Student: The target is a TonB C-terminal domain-containing protein from Hymenobacter.

Target sequence: MKNFTQFLFLVAVLLLGARRVQAQGILTTGAHAGGGDALAPASVVSPDSIYVNTDSRPTFAGGDAALTTYLTKNIRYPEAALRQHVSGRVYVSFVLNREGRVTDAHVVRGPGYGLNDEALRLVWLMPNWAPARQQGQAVRVACTIPINFDTQH

Starting minibinder: MLTIKAKTDNQEVEIEEDEDGILDVTIERKVNGKTKTLEMIGTNYEFDEDLYDASVVYEKDGEKYKGNLIILFFPDAIEVNLFSSKIEEEQ

All structures and binding outcomes here are computed predictions, not measurements.

The first variant is D76N+S85I. Neither the binder's Asp76, in a loop, nor its Ser85, on strand 8, has a steady target contact. What is the predicted effect on binding?

Tutor: Improvement. The pose shifts, Ile85 rests against Ala65 in a target helix, and Asn76 grazes target Arg19. The added nonpolar contact may help, though the swaps' effects cannot be separated. Both enter the working design.

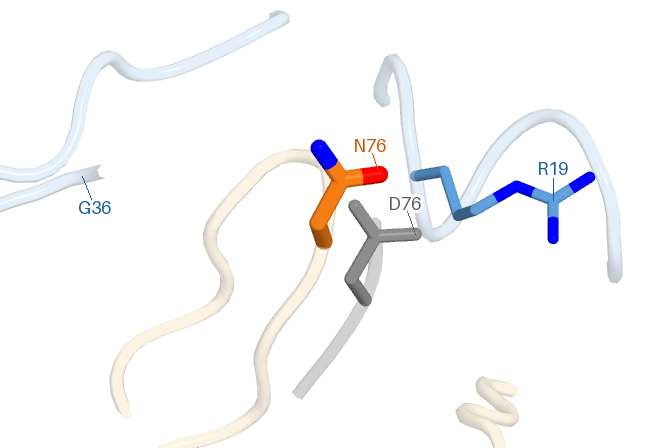
D76N near target Arg19 and Gly36, with the old side chain gray, the new one orange and target residues blue. Here and below, any dashes link polar atoms that lie close in one sampled model; the text goes by what most predictions agree on, which may be fewer bonds.

Student: In I4L+V31A, binder Ile4 on strand 1 has no lasting partner, while Val31 on strand 3 touches target Asp55. Is the variant predicted to retain less affinity than the working design?

Tutor: Yes, it retains less, so it is dropped. Neither new residue engages the target. Alanine may be too short to reach target Asp55, but Leu4 could also contribute.

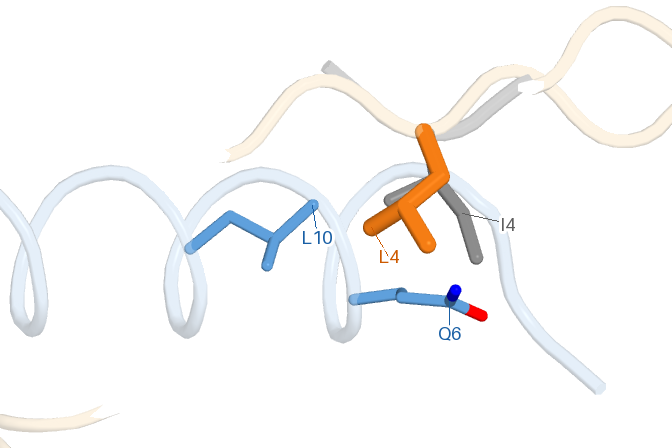
I4L with target Gln6 and Leu10, the old binder laid onto the new pose.

Student: Imagine the working design with R29F+P75I. Binder Arg29, on strand 3, hydrogen-bonds to the backbone of target Thr54, and loop residue Pro75 brushes target Arg19. How would affinity compare?

Tutor: Predicted affinity is far lower, and neither swap stays. Phe29 finds no steady partner and Ile75 only skims target Arg19 and Thr29, although binder Asn68 gains a hydrogen bond to target Arg89. Phenylalanine's ring cannot replace arginine's hydrogen bond, which may explain part of the loss.

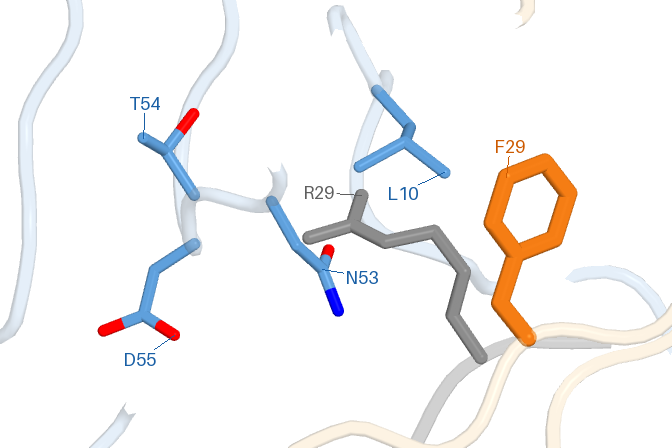
R29F with target Leu10, Asn53, Thr54 and Asp55.

Student: Y52L changes a strand 6 tyrosine with no stable target contact. Which is predicted to bind more tightly, the variant or the working design?

Tutor: The variant, so Y52L is carried forward. Leu52 does not engage the target either, but the pose shifts and binder Asn68 hydrogen-bonds to target Arg89. The benefit is probably indirect, through how the binder sits.

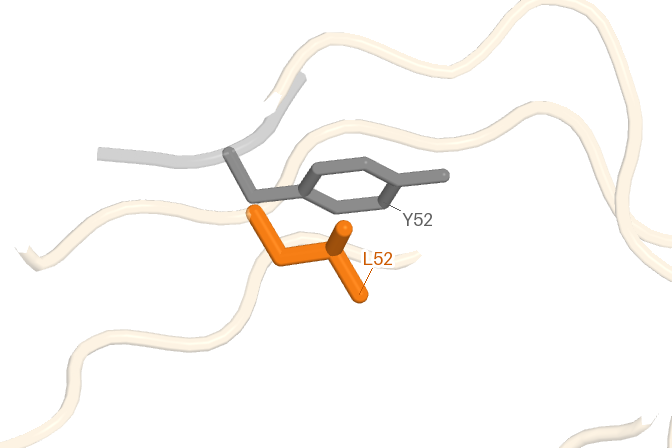
Y52L, with no target residue close enough to draw.

Student: Binder Leu72, on strand 7, lies against target Thr144. Is predicted binding diminished by L72M?

Tutor: No, it is about the same, and Leu72 stays. The longer methionine reaches target Val108 as well as Thr144, and binder Ile70 also meets that threonine. However, binder Asp48 loses a backbone hydrogen bond to target Arg109, so gains and losses may cancel.

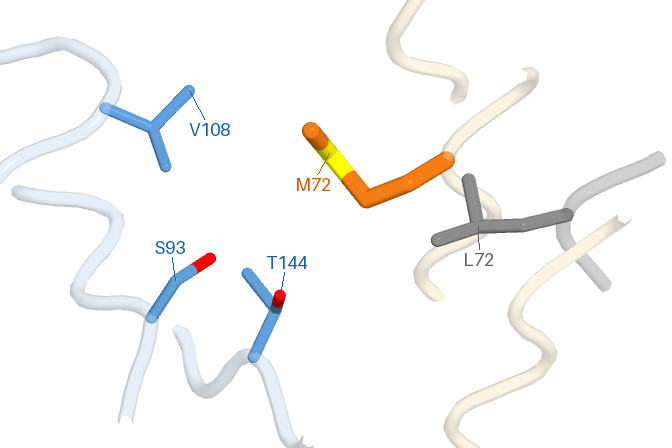
L72M with target Ser93, Val108 and Thr144.

Student: Binder Leu51, on strand 6, contacts target Tyr91. Binder Glu79, on strand 8, touches target Val52 and hydrogen-bonds to target Thr144 through both its backbone and side chain. Does L51F+E79R weaken or strengthen predicted binding?

Tutor: It weakens it greatly and is discarded. The binder cannot be placed reliably, so the new contacts are unknown. Arginine reverses the charge and replaces a hydrogen-bond acceptor with a donor, while phenylalanine may crowd target Tyr91. Either could be responsible.

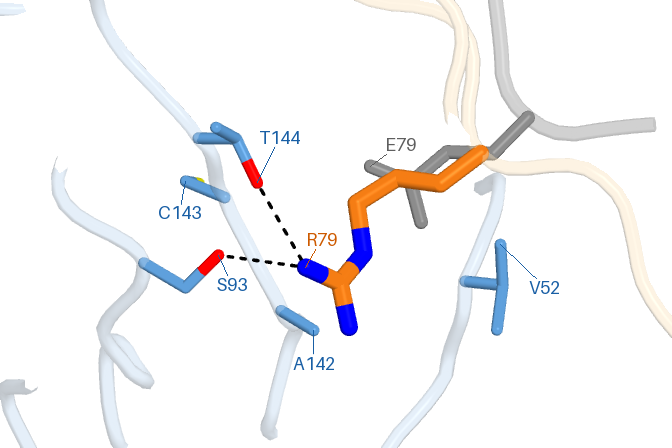
E79R with target Val52, Ser93, Ala142, Cys143 and Thr144.

Student: In K5Y+N76T, binder Lys5 on strand 1 has no steady partner, and Asn76 now grazes target Val21 and Gln22. What change in binding is expected?

Tutor: None. Tyr5 brushes target Leu27 and Thr76 settles against target His32, but these contacts outside the main site apparently add little. The working design stands.

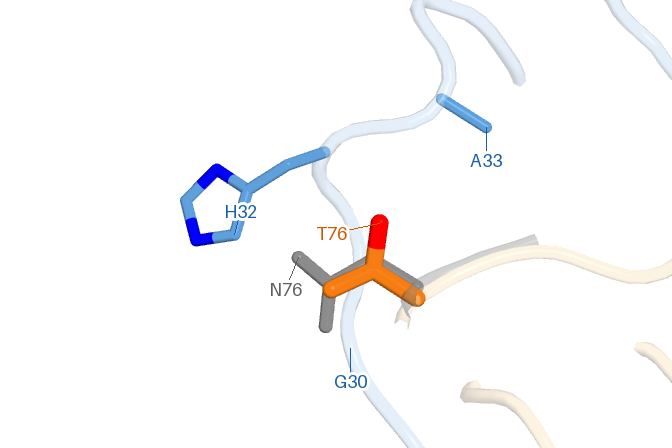
N76T with target Gly30, His32 and Ala33, the old binder laid onto the new pose.

Student: F73L+F74P replaces two strand 7 phenylalanines that only skim target Arg19. Does it retain less predicted affinity?

Tutor: No, about the same, and it is not adopted. Neither replacement holds a target contact, which suggests the rings contribute little. Still, the binder takes a different pose, and proline often disrupts strands, so this need not be the same interface.

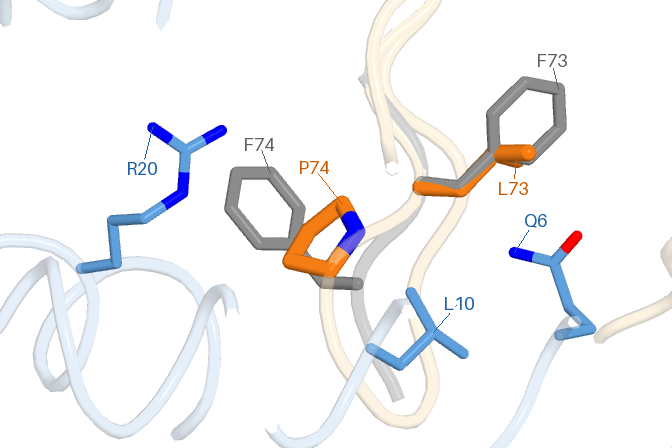
F73L+F74P with target Gln6, Leu10 and Arg20, the old binder laid onto the new pose.

Student: Binder Arg29 now leans on and hydrogen-bonds to target Asn53, which binder Val80 on strand 8 just reaches. How would a version with R29M+V80L compare?

Tutor: Its computed affinity is lower, so it is set aside. Met29 only grazes target Asn53, and Leu80 has no lasting contact. Both variants that make position 29 nonpolar fare worse, suggesting this target loop prefers a hydrogen-bond partner, though each includes a second swap.

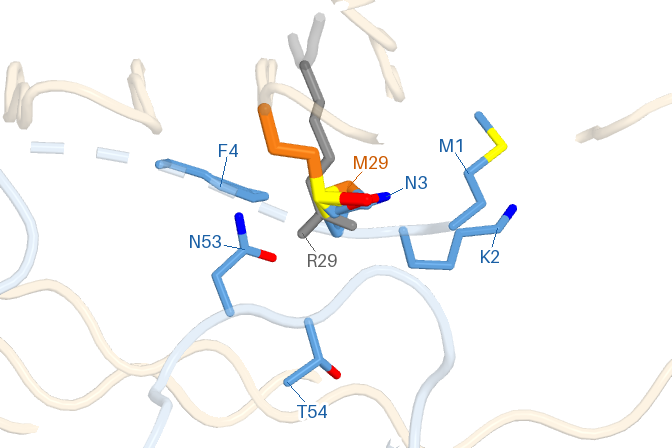
R29M with target Asn53, Thr54 and Met1 through Phe4.

Student: D9E+A77L changes the binder's loop residue Asp9 and strand 8 residue Ala77, neither in steady contact with the target. Which should bind more tightly, this or the working design?

Tutor: The prediction favors the working design, which stays. Leu77 gains contact with target Val52, while Glu9 finds no partner. The contacts do not explain the decline.

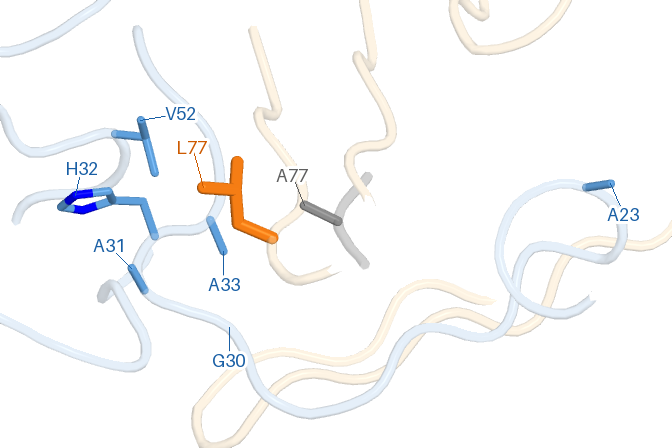
A77L with target Ala23, Val52 and Gly30 through Ala33.

Student: Binder Thr3, on strand 1, does not engage the target. Does T3R diminish modelled binding?

Tutor: No, it is essentially unchanged. The pose shifts, but the arginine also lacks a partner, so its charge probably matters little here. Thr3 stays.

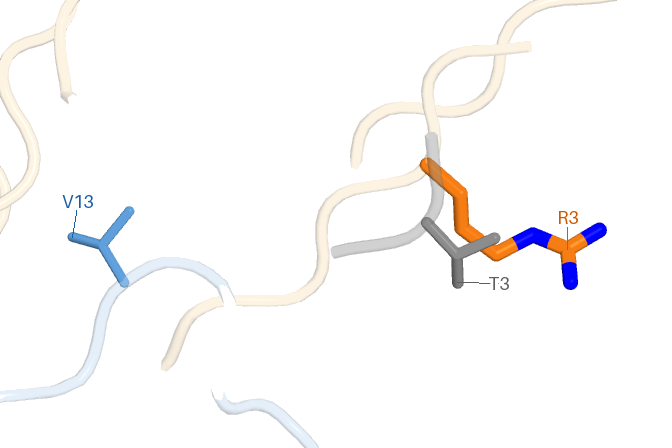
T3R with target Val13.

Student: Binder Asn10, in a loop, has no stable contact, while Ser84 on strand 8 makes a backbone hydrogen bond to target Asp64. Does N10T+S84H weaken or strengthen binding?

Tutor: Neither; predicted binding holds steady, and the swaps are not kept. His84 preserves the bond, plausibly because a backbone bond needs no particular side chain. Binder Thr10 brushes target Asn53 and binder Gln11 rests against it, while binder Glu79 and Ile85 lose touch with target Val52 and Ala65, respectively.

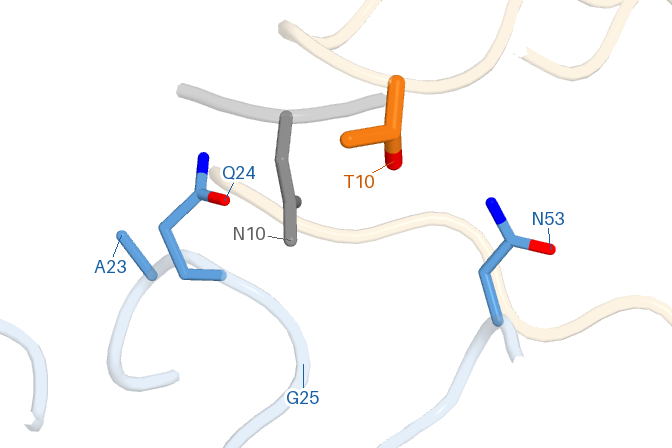
N10T with target Ala23, Gln24, Gly25 and Asn53.

Student: T8N replaces a strand 1 threonine with no lasting target contact. What is the predicted consequence?

Tutor: Negligible. Asn8 is also unengaged, and trading one small polar side chain for another seems to matter little here. The working design keeps Thr8.

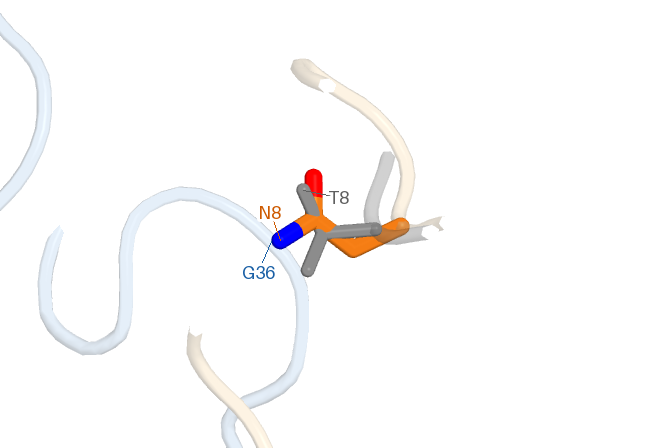
T8N with target Gly36, the old binder laid onto the new pose.

Student: Binder Ile70, on strand 7, nestles against target Tyr91 and Pro146. Is I70S expected to retain less affinity?

Tutor: Yes, far less, so Ile70 stays. No reliable bound arrangement emerges. Small, polar serine probably cannot cover those two rings as isoleucine does, and it may also unsettle the binder's sheet. As a lone swap, it ties the loss to this position.

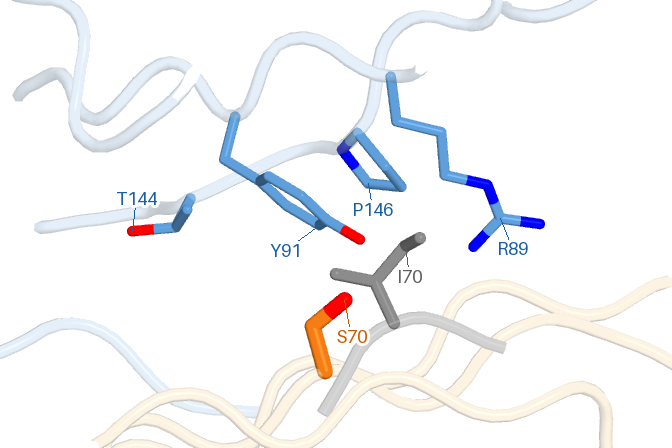
I70S with target Arg89, Tyr91, Thr144 and Pro146.

Student: Binder Phe83, on strand 8, sits among target Asp64, Leu67, Thr144, Ile145 and Pro146. Suppose only F83H changes. How would affinity compare?

Tutor: It is predicted to be lower, and Phe83 is retained. His83 hydrogen-bonds to target Asp64 and still touches it and Ile145, but loses target Leu67, Thr144 and Pro146. The new bond apparently does not repay the lost nonpolar packing between the target's helix and strand.

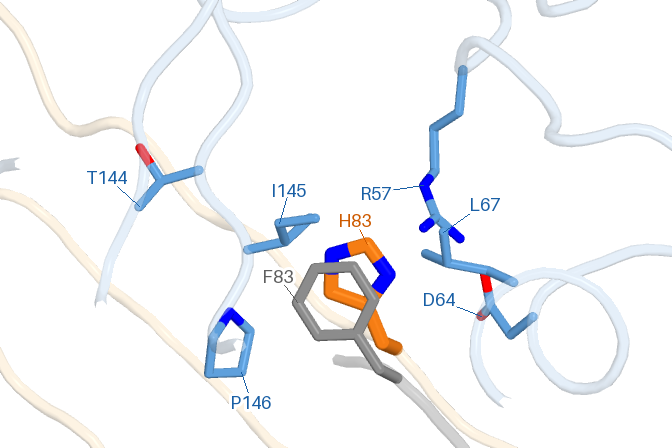
F83H with target Arg57, Asp64, Leu67, Thr144, Ile145 and Pro146.

Student: Binder Asn81, on strand 8, lies against target Thr144 and hydrogen-bonds to its backbone. Which is predicted to bind more tightly, N81T or the working design?

Tutor: The working design, by a wide margin, so Asn81 stays. Yet Thr81 keeps both interactions. Binder Gln11 even gains a hydrogen bond to target Asn53, and binder Ile70 and Leu72 reach target Thr144 and Val108, respectively. These contacts leave the loss unexplained, though the shorter, branched threonine might bond with poorer geometry.

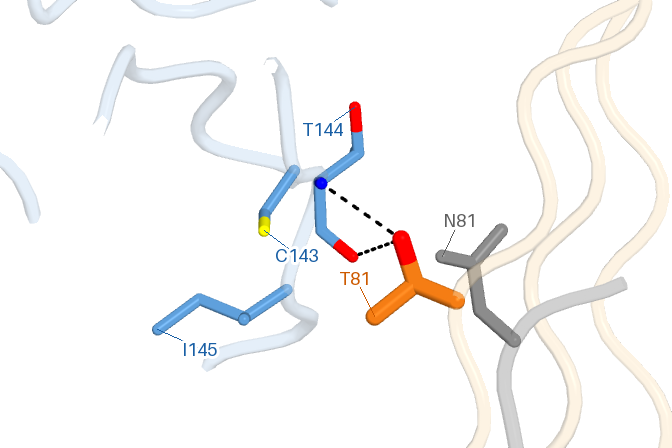
N81T with target Cys143, Thr144 and Ile145.

Student: N81R+F83Y changes both the asparagine bonded to target Thr144 and the ring lying between target Leu67 and Pro146. Is predicted binding diminished?

Tutor: Yes, severely, and the variant is dropped. There is no trustworthy pose from which to read contacts. Arginine may be too long for the backbone bond, and tyrosine's hydroxyl may fit poorly among nonpolar neighbors, but their effects cannot be separated.

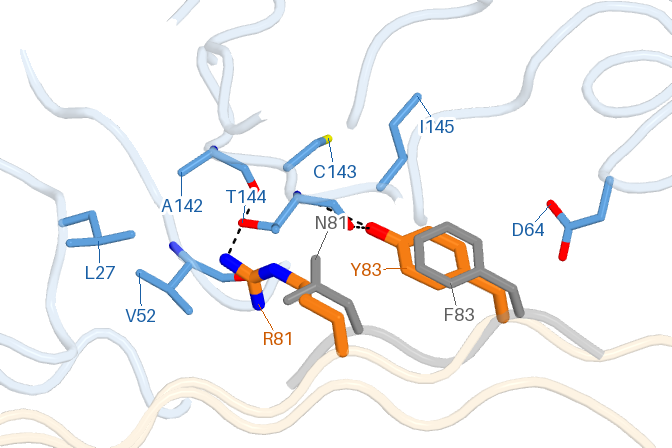
N81R+F83Y with target Leu27, Val52, Asp64 and Ala142 through Ile145.

Student: Binder Ala54, on strand 6, has no steady partner, and Phe74 on strand 7 skims target Arg19. Does A54S+F74H weaken or strengthen predicted binding?

Tutor: It strengthens it, and both swaps join the working design. Neither new residue holds a target contact, but the pose shifts and binder Val80 gains a backbone hydrogen bond to target Arg57. The pair may help strand 8 settle, though neither swap can be credited alone.

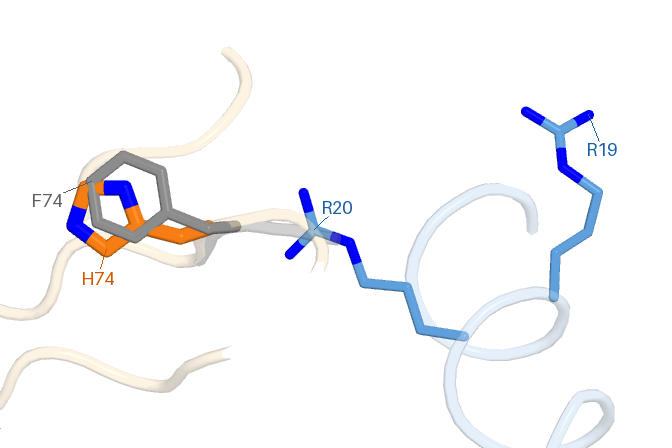
F74H with target Arg19 and Arg20.

Student: Which design is best overall?

Tutor: The one carrying Y52L+A54S+F74H+D76N+S85I. It is predicted to bind far better than the start, with a confidently modelled interface.

Final sequence: MLTIKAKTDNQEVEIEEDEDGILDVTIERKVNGKTKTLEMIGTNYEFDEDLLDSSVVYEKDGEKYKGNLIILFHPNAIEVNLFSIKIEEEQ

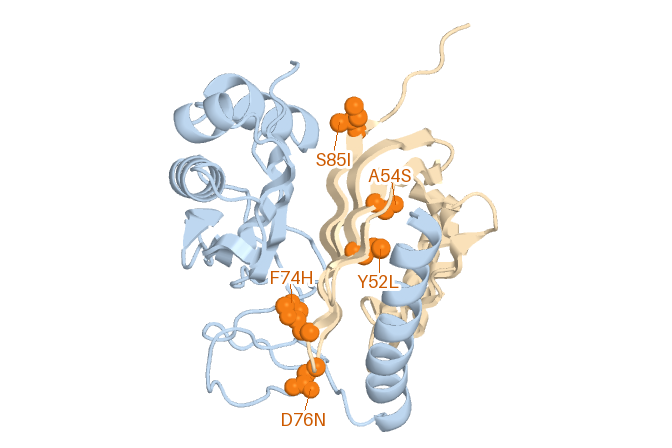
The final complex, with the target pale blue, the binder pale orange and side chains that differ from the start as orange spheres.

Student: What does this target want from a binder?

Tutor: The predictions favor nonpolar cover for target Tyr91, Pro146, Ile145 and Leu67, supplied by a bulky aliphatic side chain at binder position 70 and phenylalanine at 83. They also favor asparagine at 81, hydrogen-bonded to the backbone of target Thr144. Single swaps support all three. Paired swaps suggest, less firmly, keeping binder Leu51 against target Tyr91, the acceptor Glu79 at target Thr144, and the donor Arg29 beside target Asn53 and Thr54.

Around this core, the final model has binder Asp48, Glu49 and Asp50 forming salt bridges with target Arg109, while binder Asp53 and Asn68 engage target Arg89, though no swap tests these positions. The binder's strand 8 adds backbone hydrogen bonds from Ile78, Val80 and Ser84 to target Asn53, Arg57 and Asp64, respectively, and its Ile85 covers target Ala65.

The predicted gains come from positions with little or no initial target contact, perhaps by adjusting how the binder sits. The predictions therefore favor varying those surroundings while preserving the core, and avoiding serine at binder position 70, histidine at 83, threonine at 81 and, more tentatively, a positive charge at 79 or 81 or a nonpolar side chain at 29.